# Reading a nanobody interface with peptide deformylase, mutation by mutation

The target is a peptide deformylase from the PVC group of bacteria: MKRAVTTYGDPVLRVKAEPVGAITGEIRGLAAEMLDVLRAANGLGLAAQQVGETCAMCIIEVKPEYDVSTRGGPRENPDVTMPMFMINPSIHEATGSVVREEGCLSFPEIFVPITRAEEITVTYRDLDGSNRNVRARGLLARAIQHEVDHLNGVLLVDRMPVVKRISLAGRLKRLRKETAARAKSG

The binder is a nanobody (VHH), which starts as: EVQLVESGGGLVQPGGSLRLSCAASGFSIGGSYLIHWVRRAPGKGEELVARIYAKYDDTYYADSVKGRFTISADISKNTAYLQMNSLRVEDTAVYYCARLDETVRDIPDPEAAVHWGQGTLVTVSS

Predicted structure:
Amino acid sequence: MKRAVTTYGDPVLRVKAEPVGAITGEIRGLAAEMLDVLRAANGLGLAAQQVGETCAMCIIEVKPEYDVSTRGGPRENPDVTMPMFMINPSIHEATGSVVREEGCLSFPEIFVPITRAEEITVTYRDLDGSNRNVRARGLLARAIQHEVDHLNGVLLVDRMPVVKRISLAGRLKRLRKETAARAKSG
Amino acid sequence: EVQLVESGGGLVQPGGSLRLSCAASGFSIGGSYLIHWVRRAPGKGEELVARIYAKYDDTYYADSVKGRFTISADISKNTAYLQMNSLRVEDTAVYYCARLDETVRDIPDPEAAVHWGQGTLVTVSS
């Protein structure tokens, strides 16, 4: 049975991830489970907290057709292959600023403008143990920043404009109640 | 099958108004979907103009059109609208209606829509 995606109100989403040491069979198994969850949800990224785990791992899958600034245009990150399995990711050399709407699997039906860096450098360990250093831009850069936020217990509700958080207060409260109700029935 | 059909484009003078329509079929715009208006000006990339989550009447506008354009939806007619006022030459573009399936996506970029209409041309010229 696939793991359910945790939603806003679940305390695990506020837990800062613990660094992964050895890449064990347990970590590889979790990575495989997370990829299945991500694809079933048609998401672009997923962090371990979103499946109830607190290790510093996230997955990014920005399909080539979405890695563009305009439909049919050239890829923004042509040398990056998907999926990206990122263990202990760290963002460096963030440059530029862009505002785009973001959604999140942990905040169903909520889309809000979020400010992100346009380009970033991320370092991480791949599942094969290799150290990676990637300069990313566009949608990929925003997706990486989004997932690294999850690993730090930072959520969309923390980043959205105050006016949007106020306007969404009732929906956010309802979501927290729904999350609590699911936890009790499980 | 999901279809989106735009209409209402045409030639208009600067300062004028047009109302675009996006007739949806194969799904309800009152469901868990984002409806976007996206435009492509000659020689330029695609620009998000506005989007609506009709279920909650939740709207978003690009800075370039705020105060001049209004997105709306009539769920009973399964149609979204873009009211364009105070039109400028810079608004000349092909305008597309697009649907993004929000219920299954962690989507940082609303321009990654899954379903697109054919577009309707708006020309603002004196």

All the structures and binding effects here are computed, and none has been measured. Numbering runs sequentially along each chain and follows no antibody scheme.

The site has two main parts. The binder's CDR3 lies along a cleft formed by the target's N42–G45 and E102–L105 stretches and the helix carrying L139 and R142, with target Y66 nearby. CDR1 and CDR2 cover an adjoining patch, where target F111 sits among the charged residues E101, E109, K164 and R171. Off to one side, the binder's framework meets target R71.

## R51K

R51K, in CDR2, is predicted to weaken binding greatly. Binder R51 forms a salt bridge with target E101 and a hydrogen bond to the backbone of target F111. Lysine keeps the charge but lacks arginine's broad, multi-donor head, so it may be unable to serve both partners. That is an inference, since the mutant cannot be placed reliably on the target. The start remains the running best.

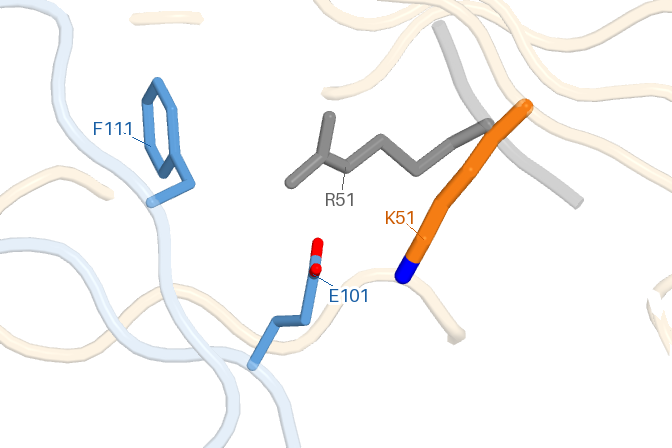
R51K beside target E101 and F111, with the old side chain in gray, the new one in orange and target residues in blue. Each close-up shows one of several predicted models, with close polar atoms joined by dashes; the text follows the consensus of the predictions, so the two can differ.

## D58K

Predicted affinity is much lower with D58K, also in CDR2. The aspartate pairs with two positive target residues, K164 and R171. No trustworthy pose emerges for the mutant, but the likely cause is that two attractions become repulsions. D58 stays.

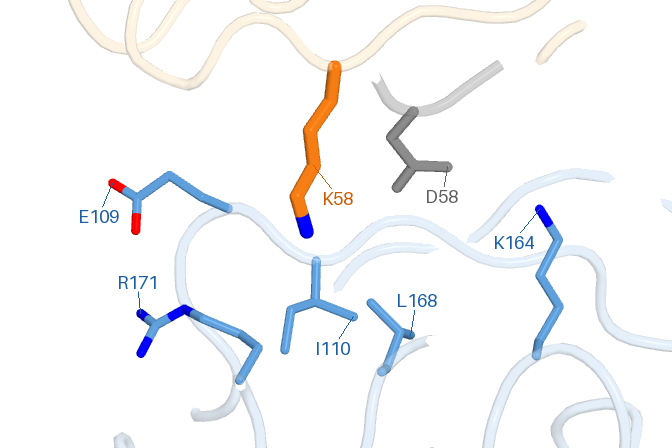
D58K with target K164, L168 and R171.

## E102A/V104F

The CDR3 pair E102A/V104F comes out ahead in the prediction. Binder position 102 rests against target F111 as either glutamate or alanine. V104 packs against target A41 and N42, whereas F104 only grazes them, so the contacts do not explain the gain. Removing a charge beside an aromatic ring might help, but neither mutation is tested alone. Both enter the running best.

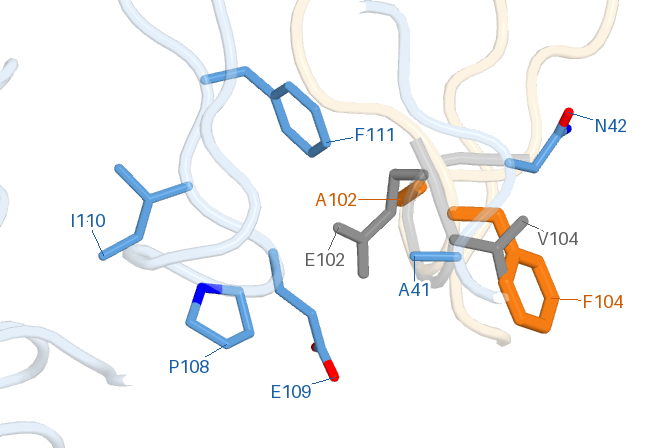
E102A/V104F with target A41, N42 and F111.

## L34M

In CDR1, L34M is disfavored by the calculation. Both side chains contact target F111, and binder D106 even gains a hydrogen bond to the backbone of target L105. Nothing in those contacts accounts for the loss, although branched leucine may fit the ring better than flexible methionine. L34 is kept.

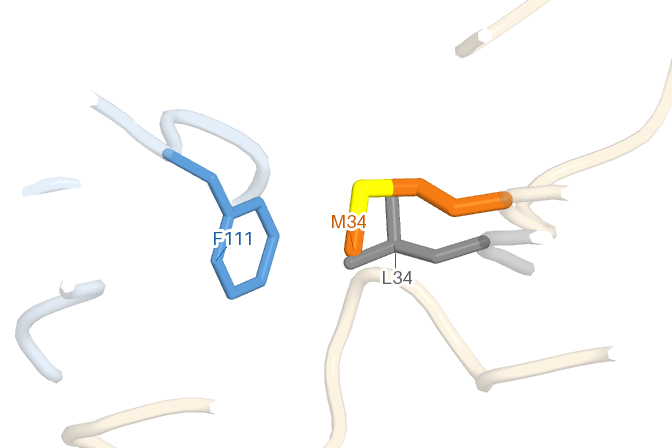
L34M next to target F111.

## A102K

A102K is expected to reduce affinity. The CDR3 alanine sits against target F111, while lysine finds no lasting partner. Binder D106 gains a hydrogen bond to the target L105 backbone, but framework E46 loses its backbone hydrogen bond to target T70. A small, uncharged residue seems to suit this spot, and A102 stays.

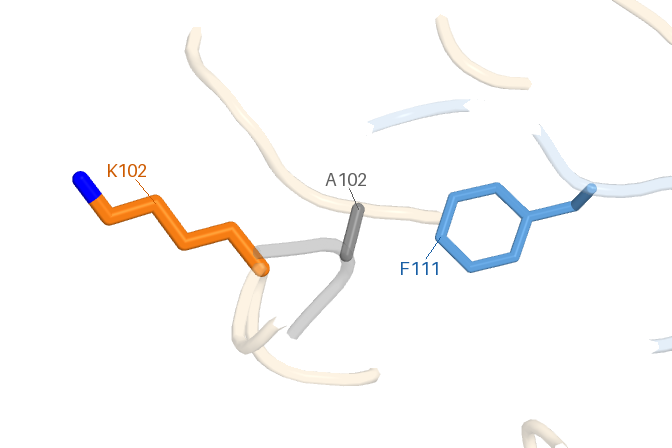
A102K next to target F111.

## A112D

The CDR3 mutation A112D comes out far behind in the prediction. Alanine contacts the target's Y66, and with aspartate there is no dependable model of the complex. Pressing a carboxylate against an aromatic side chain probably costs hydration with little in return. The mutation is dropped.

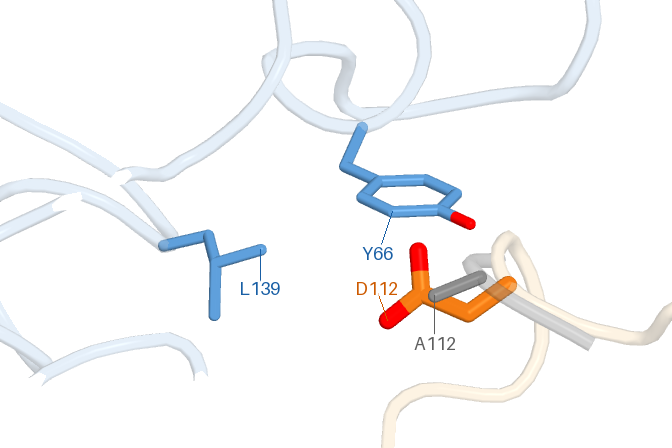
A112D with target Y66 and L139.

## Y56W

Y56W, in CDR2, is strongly disfavored by the calculation. Both rings pack against target E109 and R171, but only tyrosine hydrogen-bonds to E109. The backbone bond from binder E46 to target T70 also disappears. The missing hydroxyl, the bulkier ring or both could be responsible, and Y56 remains.

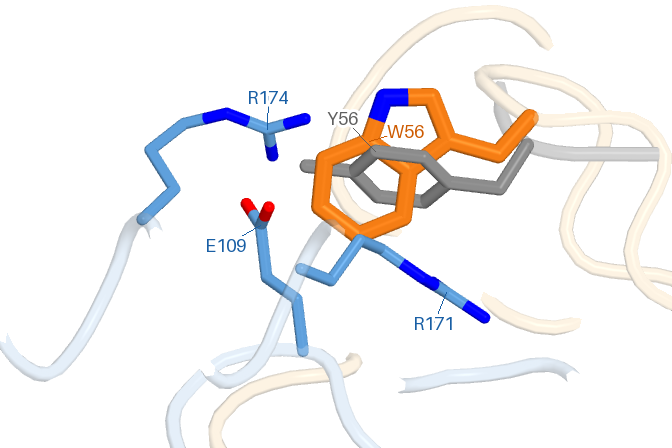
Y56W among target E109, R171 and R174.

## R105L

Predicted affinity is essentially unchanged by R105L in CDR3. In the running best, the arginine only brushes target A41, N42, Y66, L105 and F111, and leucine is just as loosely engaged with target G103, C104 and F111. Trading one set of glancing contacts for another apparently matters little. R105 is retained.

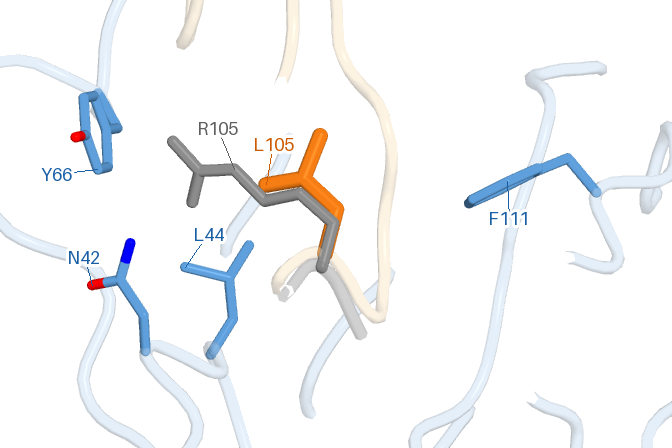
R105L with target N42, L44, Y66 and F111.

## A112L

A112L is predicted to strengthen binding. Leucine keeps the contact with target Y66, and binder I107 now reaches target L139, although binder D58 loses its salt bridge to target R171. Set beside the aspartate result, this suggests a hydrophobic spot with room for more than a methyl group. L112 joins the running best.

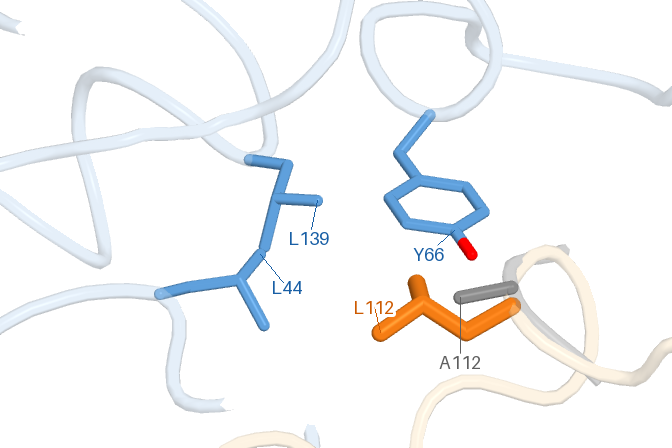
A112L with target L44, Y66 and L139.

## P110E

The design with P110E, in CDR3, comes out level in the prediction. Proline hardly reaches target R100, while glutamate forms a salt bridge with it. Binder E111 also gains contact with target V68, but binder T59 loses a backbone hydrogen bond to target K164. These changes may cancel, or the new ion pair may barely repay the water it displaces. P110 stays.

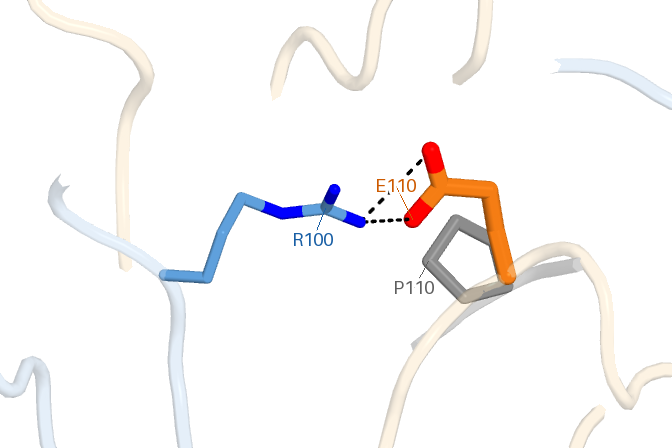
P110E beside target R100.

## P108Y

Predicted affinity is lower with P108Y in CDR3. Either residue lies against target E101, E102 and F111, but the surroundings change. Binder D106 loses its packing with target G43 and L44 and its hydrogen bond to the L44 backbone. It and binder I107 now touch target H146, and binder D58 regains target R171. Proline may hold the loop in a shape worth more than those additions, and it is kept.

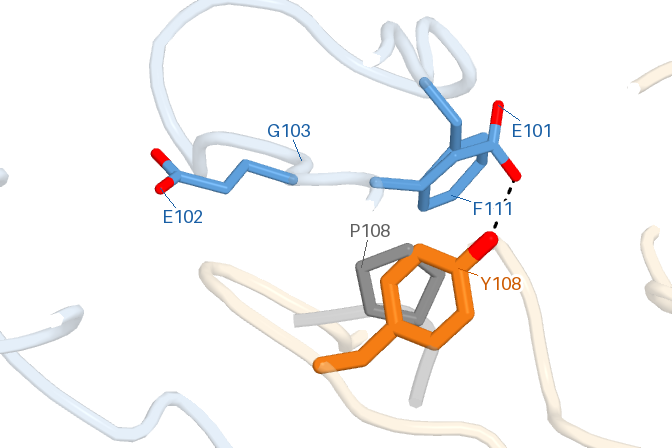
P108Y with target E101, E102, G103 and F111.

## E111V

E111V, in CDR3, is favored by the calculation. The glutamate's salt bridge with target R100 gives way to valine packing against target V68. As with P110E, pairing with R100 seems to be worth little, whereas two valines can shield each other from water. This design becomes the running best.

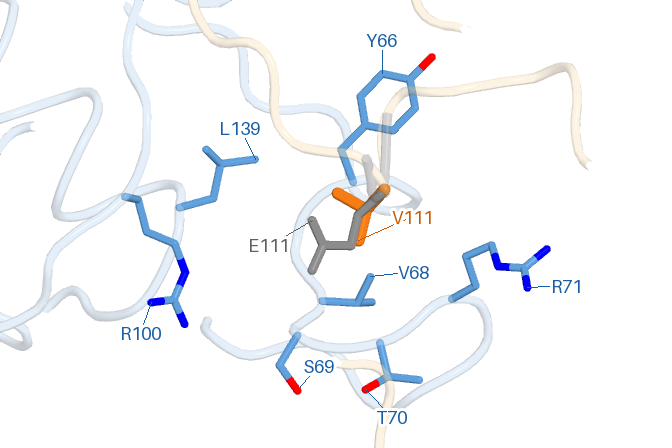
E111V with target V68, T70 and R100.

## L112F

L112F comes out behind in the prediction. Leucine now contacts target L44 and Y66. Phenylalanine keeps both and adds target L139, but binder V111 loses its hold on target V68. The ring may be large enough to displace its neighbor, which would put an upper limit on useful size here. L112 remains.

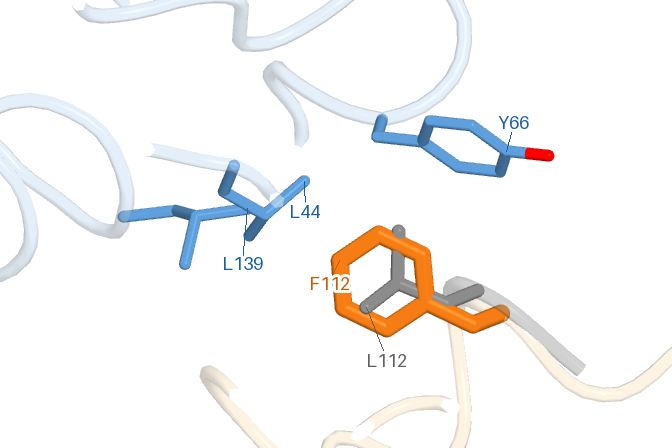
L112F with target L44, Y66 and L139.

## D106I

The CDR3 mutation D106I is predicted to weaken binding. Aspartate nestles among target G43, L44, C104 and L105 and accepts hydrogen bonds from the backbone of target L44 and G45. Isoleucine keeps the packing and the main-chain bond to target G103, but cannot make those side-chain bonds. They appear to outweigh both relief from the nearby negative charge of target E147 and a new bond from binder E46 to target T70. D106 stays.

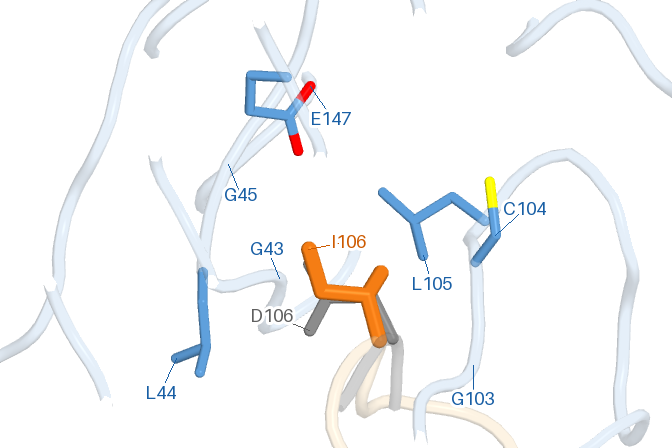
D106I with target G43–G45, G103–L105 and E147.

## D58K/D106G

Together, D58K/D106G are expected to reduce affinity sharply. In CDR2, the salt bridge to target K164 is replaced by a faint contact with target E109. In CDR3, glycine retains only the main-chain bond to target G103. Binder E46 also lets go of target T70, and binder Y53 of target F111. D58K alone is very unfavorable in the starting design, so it could explain much of this, and glycine's share is unknown. Neither is carried forward.

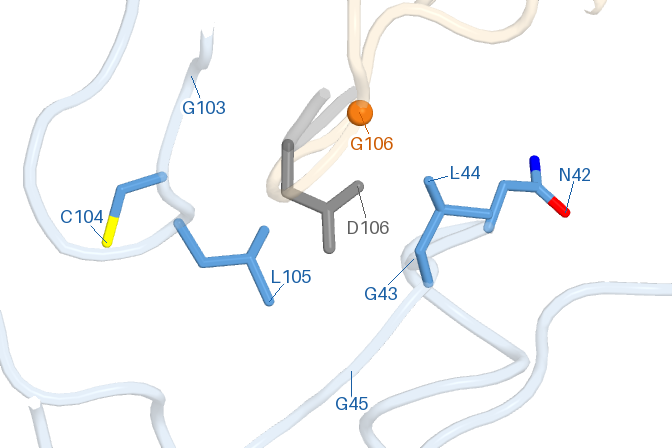
D106G with target N42–G45 and G103–L105.

## I107M

Predicted affinity is higher with I107M in CDR3. Isoleucine touches target L44 and L139, and methionine keeps both while extending to target E102, A143 and H146. Its longer, unbranched chain presumably threads farther into the cleft. M107 enters the running best.

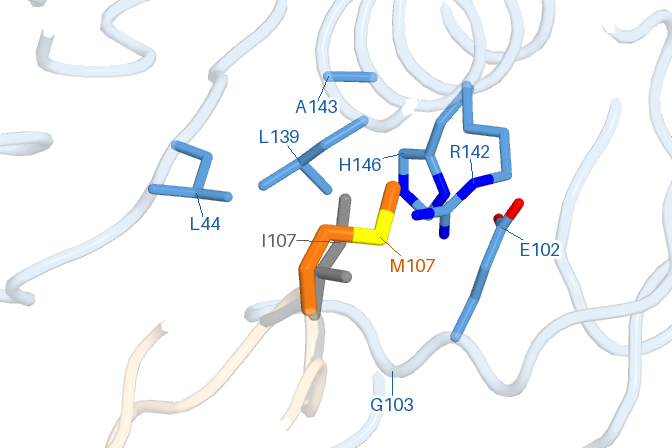
I107M with target L44, E102, L139, A143 and H146.

## D106I alongside M107

On the new background, D106I is again disfavored by the calculation. The hydrogen bonds to the target L44 and G45 backbone vanish, this time along with packing against target G43 and C104. Binder M107 slips off target A143 and binder R105 off target F111, while framework R40 gains a hydrogen bond to target T70. The repeat supports a need for a hydrogen-bond acceptor here, and D106 is kept.

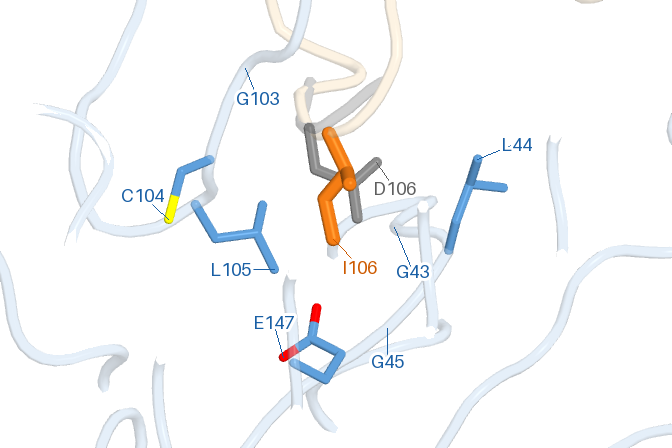
D106I with target L44, G45, C104, L105 and E147.

## Y53F

Y53F, in CDR2, leaves predicted binding about the same. Phenylalanine preserves the packing against target E109 and F111 but loses the hydrogen bond to E109. Binder S32 and Y56 each form one to that glutamate instead, which plausibly compensates. Y53 stays.

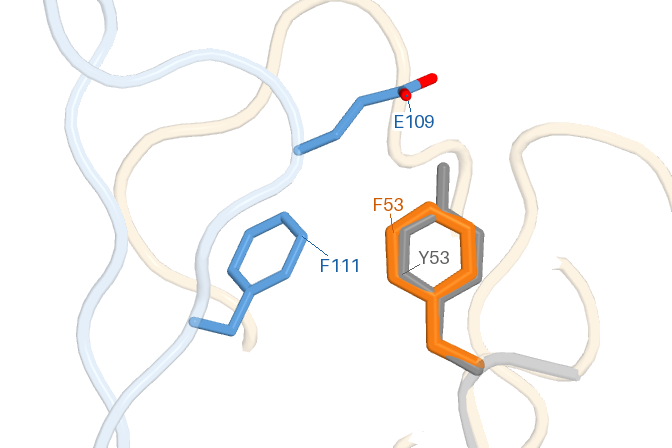
Y53F with target E109 and F111.

## The resulting design

The best design overall carries E102A/V104F/I107M/E111V/A112L, all in CDR3. It comes out far ahead of the start in the prediction, and its interface is modelled with confidence.

Its sequence is: EVQLVESGGGLVQPGGSLRLSCAASGFSIGGSYLIHWVRRAPGKGEELVARIYAKYDDTYYADSVKGRFTISADISKNTAYLQMNSLRVEDTAVYYCARLDATFRDMPDPVLAVHWGQGTLVTVSS

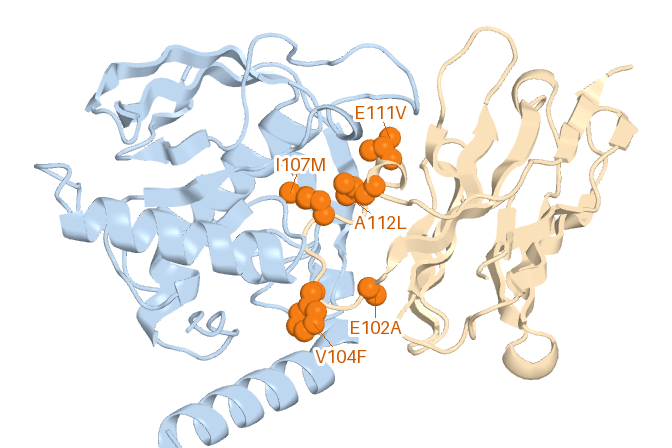
The whole final complex, with the target in pale blue, the binder in pale orange and side chains that differ from the start as orange spheres.

## What this target wants from a binder

In and around the cleft, the predictions favor medium-sized hydrophobic side chains: M107 reaching target A143 and H146, V111 on target V68, and L112 on target L44 and Y66. At binder position 112, phenylalanine is disfavored and aspartate strongly so. They also favor keeping D106 as a polar anchor to the target L44–G45 backbone, with P108 apparently holding it in place.

On the adjoining patch, the predictions favor L34 and a small residue at binder position 102 against target F111. CDR2 does best with arginine at 51 facing target E101, aspartate at 58 facing target K164, and tyrosine at 56 against target R171. Avoid reversing the charge at 58, and be wary of conservative-looking swaps such as R51K and Y56W, which carry large predicted costs.

Binder positions 53, 105 and 110 each tolerate the one substitution tried, and a salt bridge to target R100 brings no evident predicted benefit.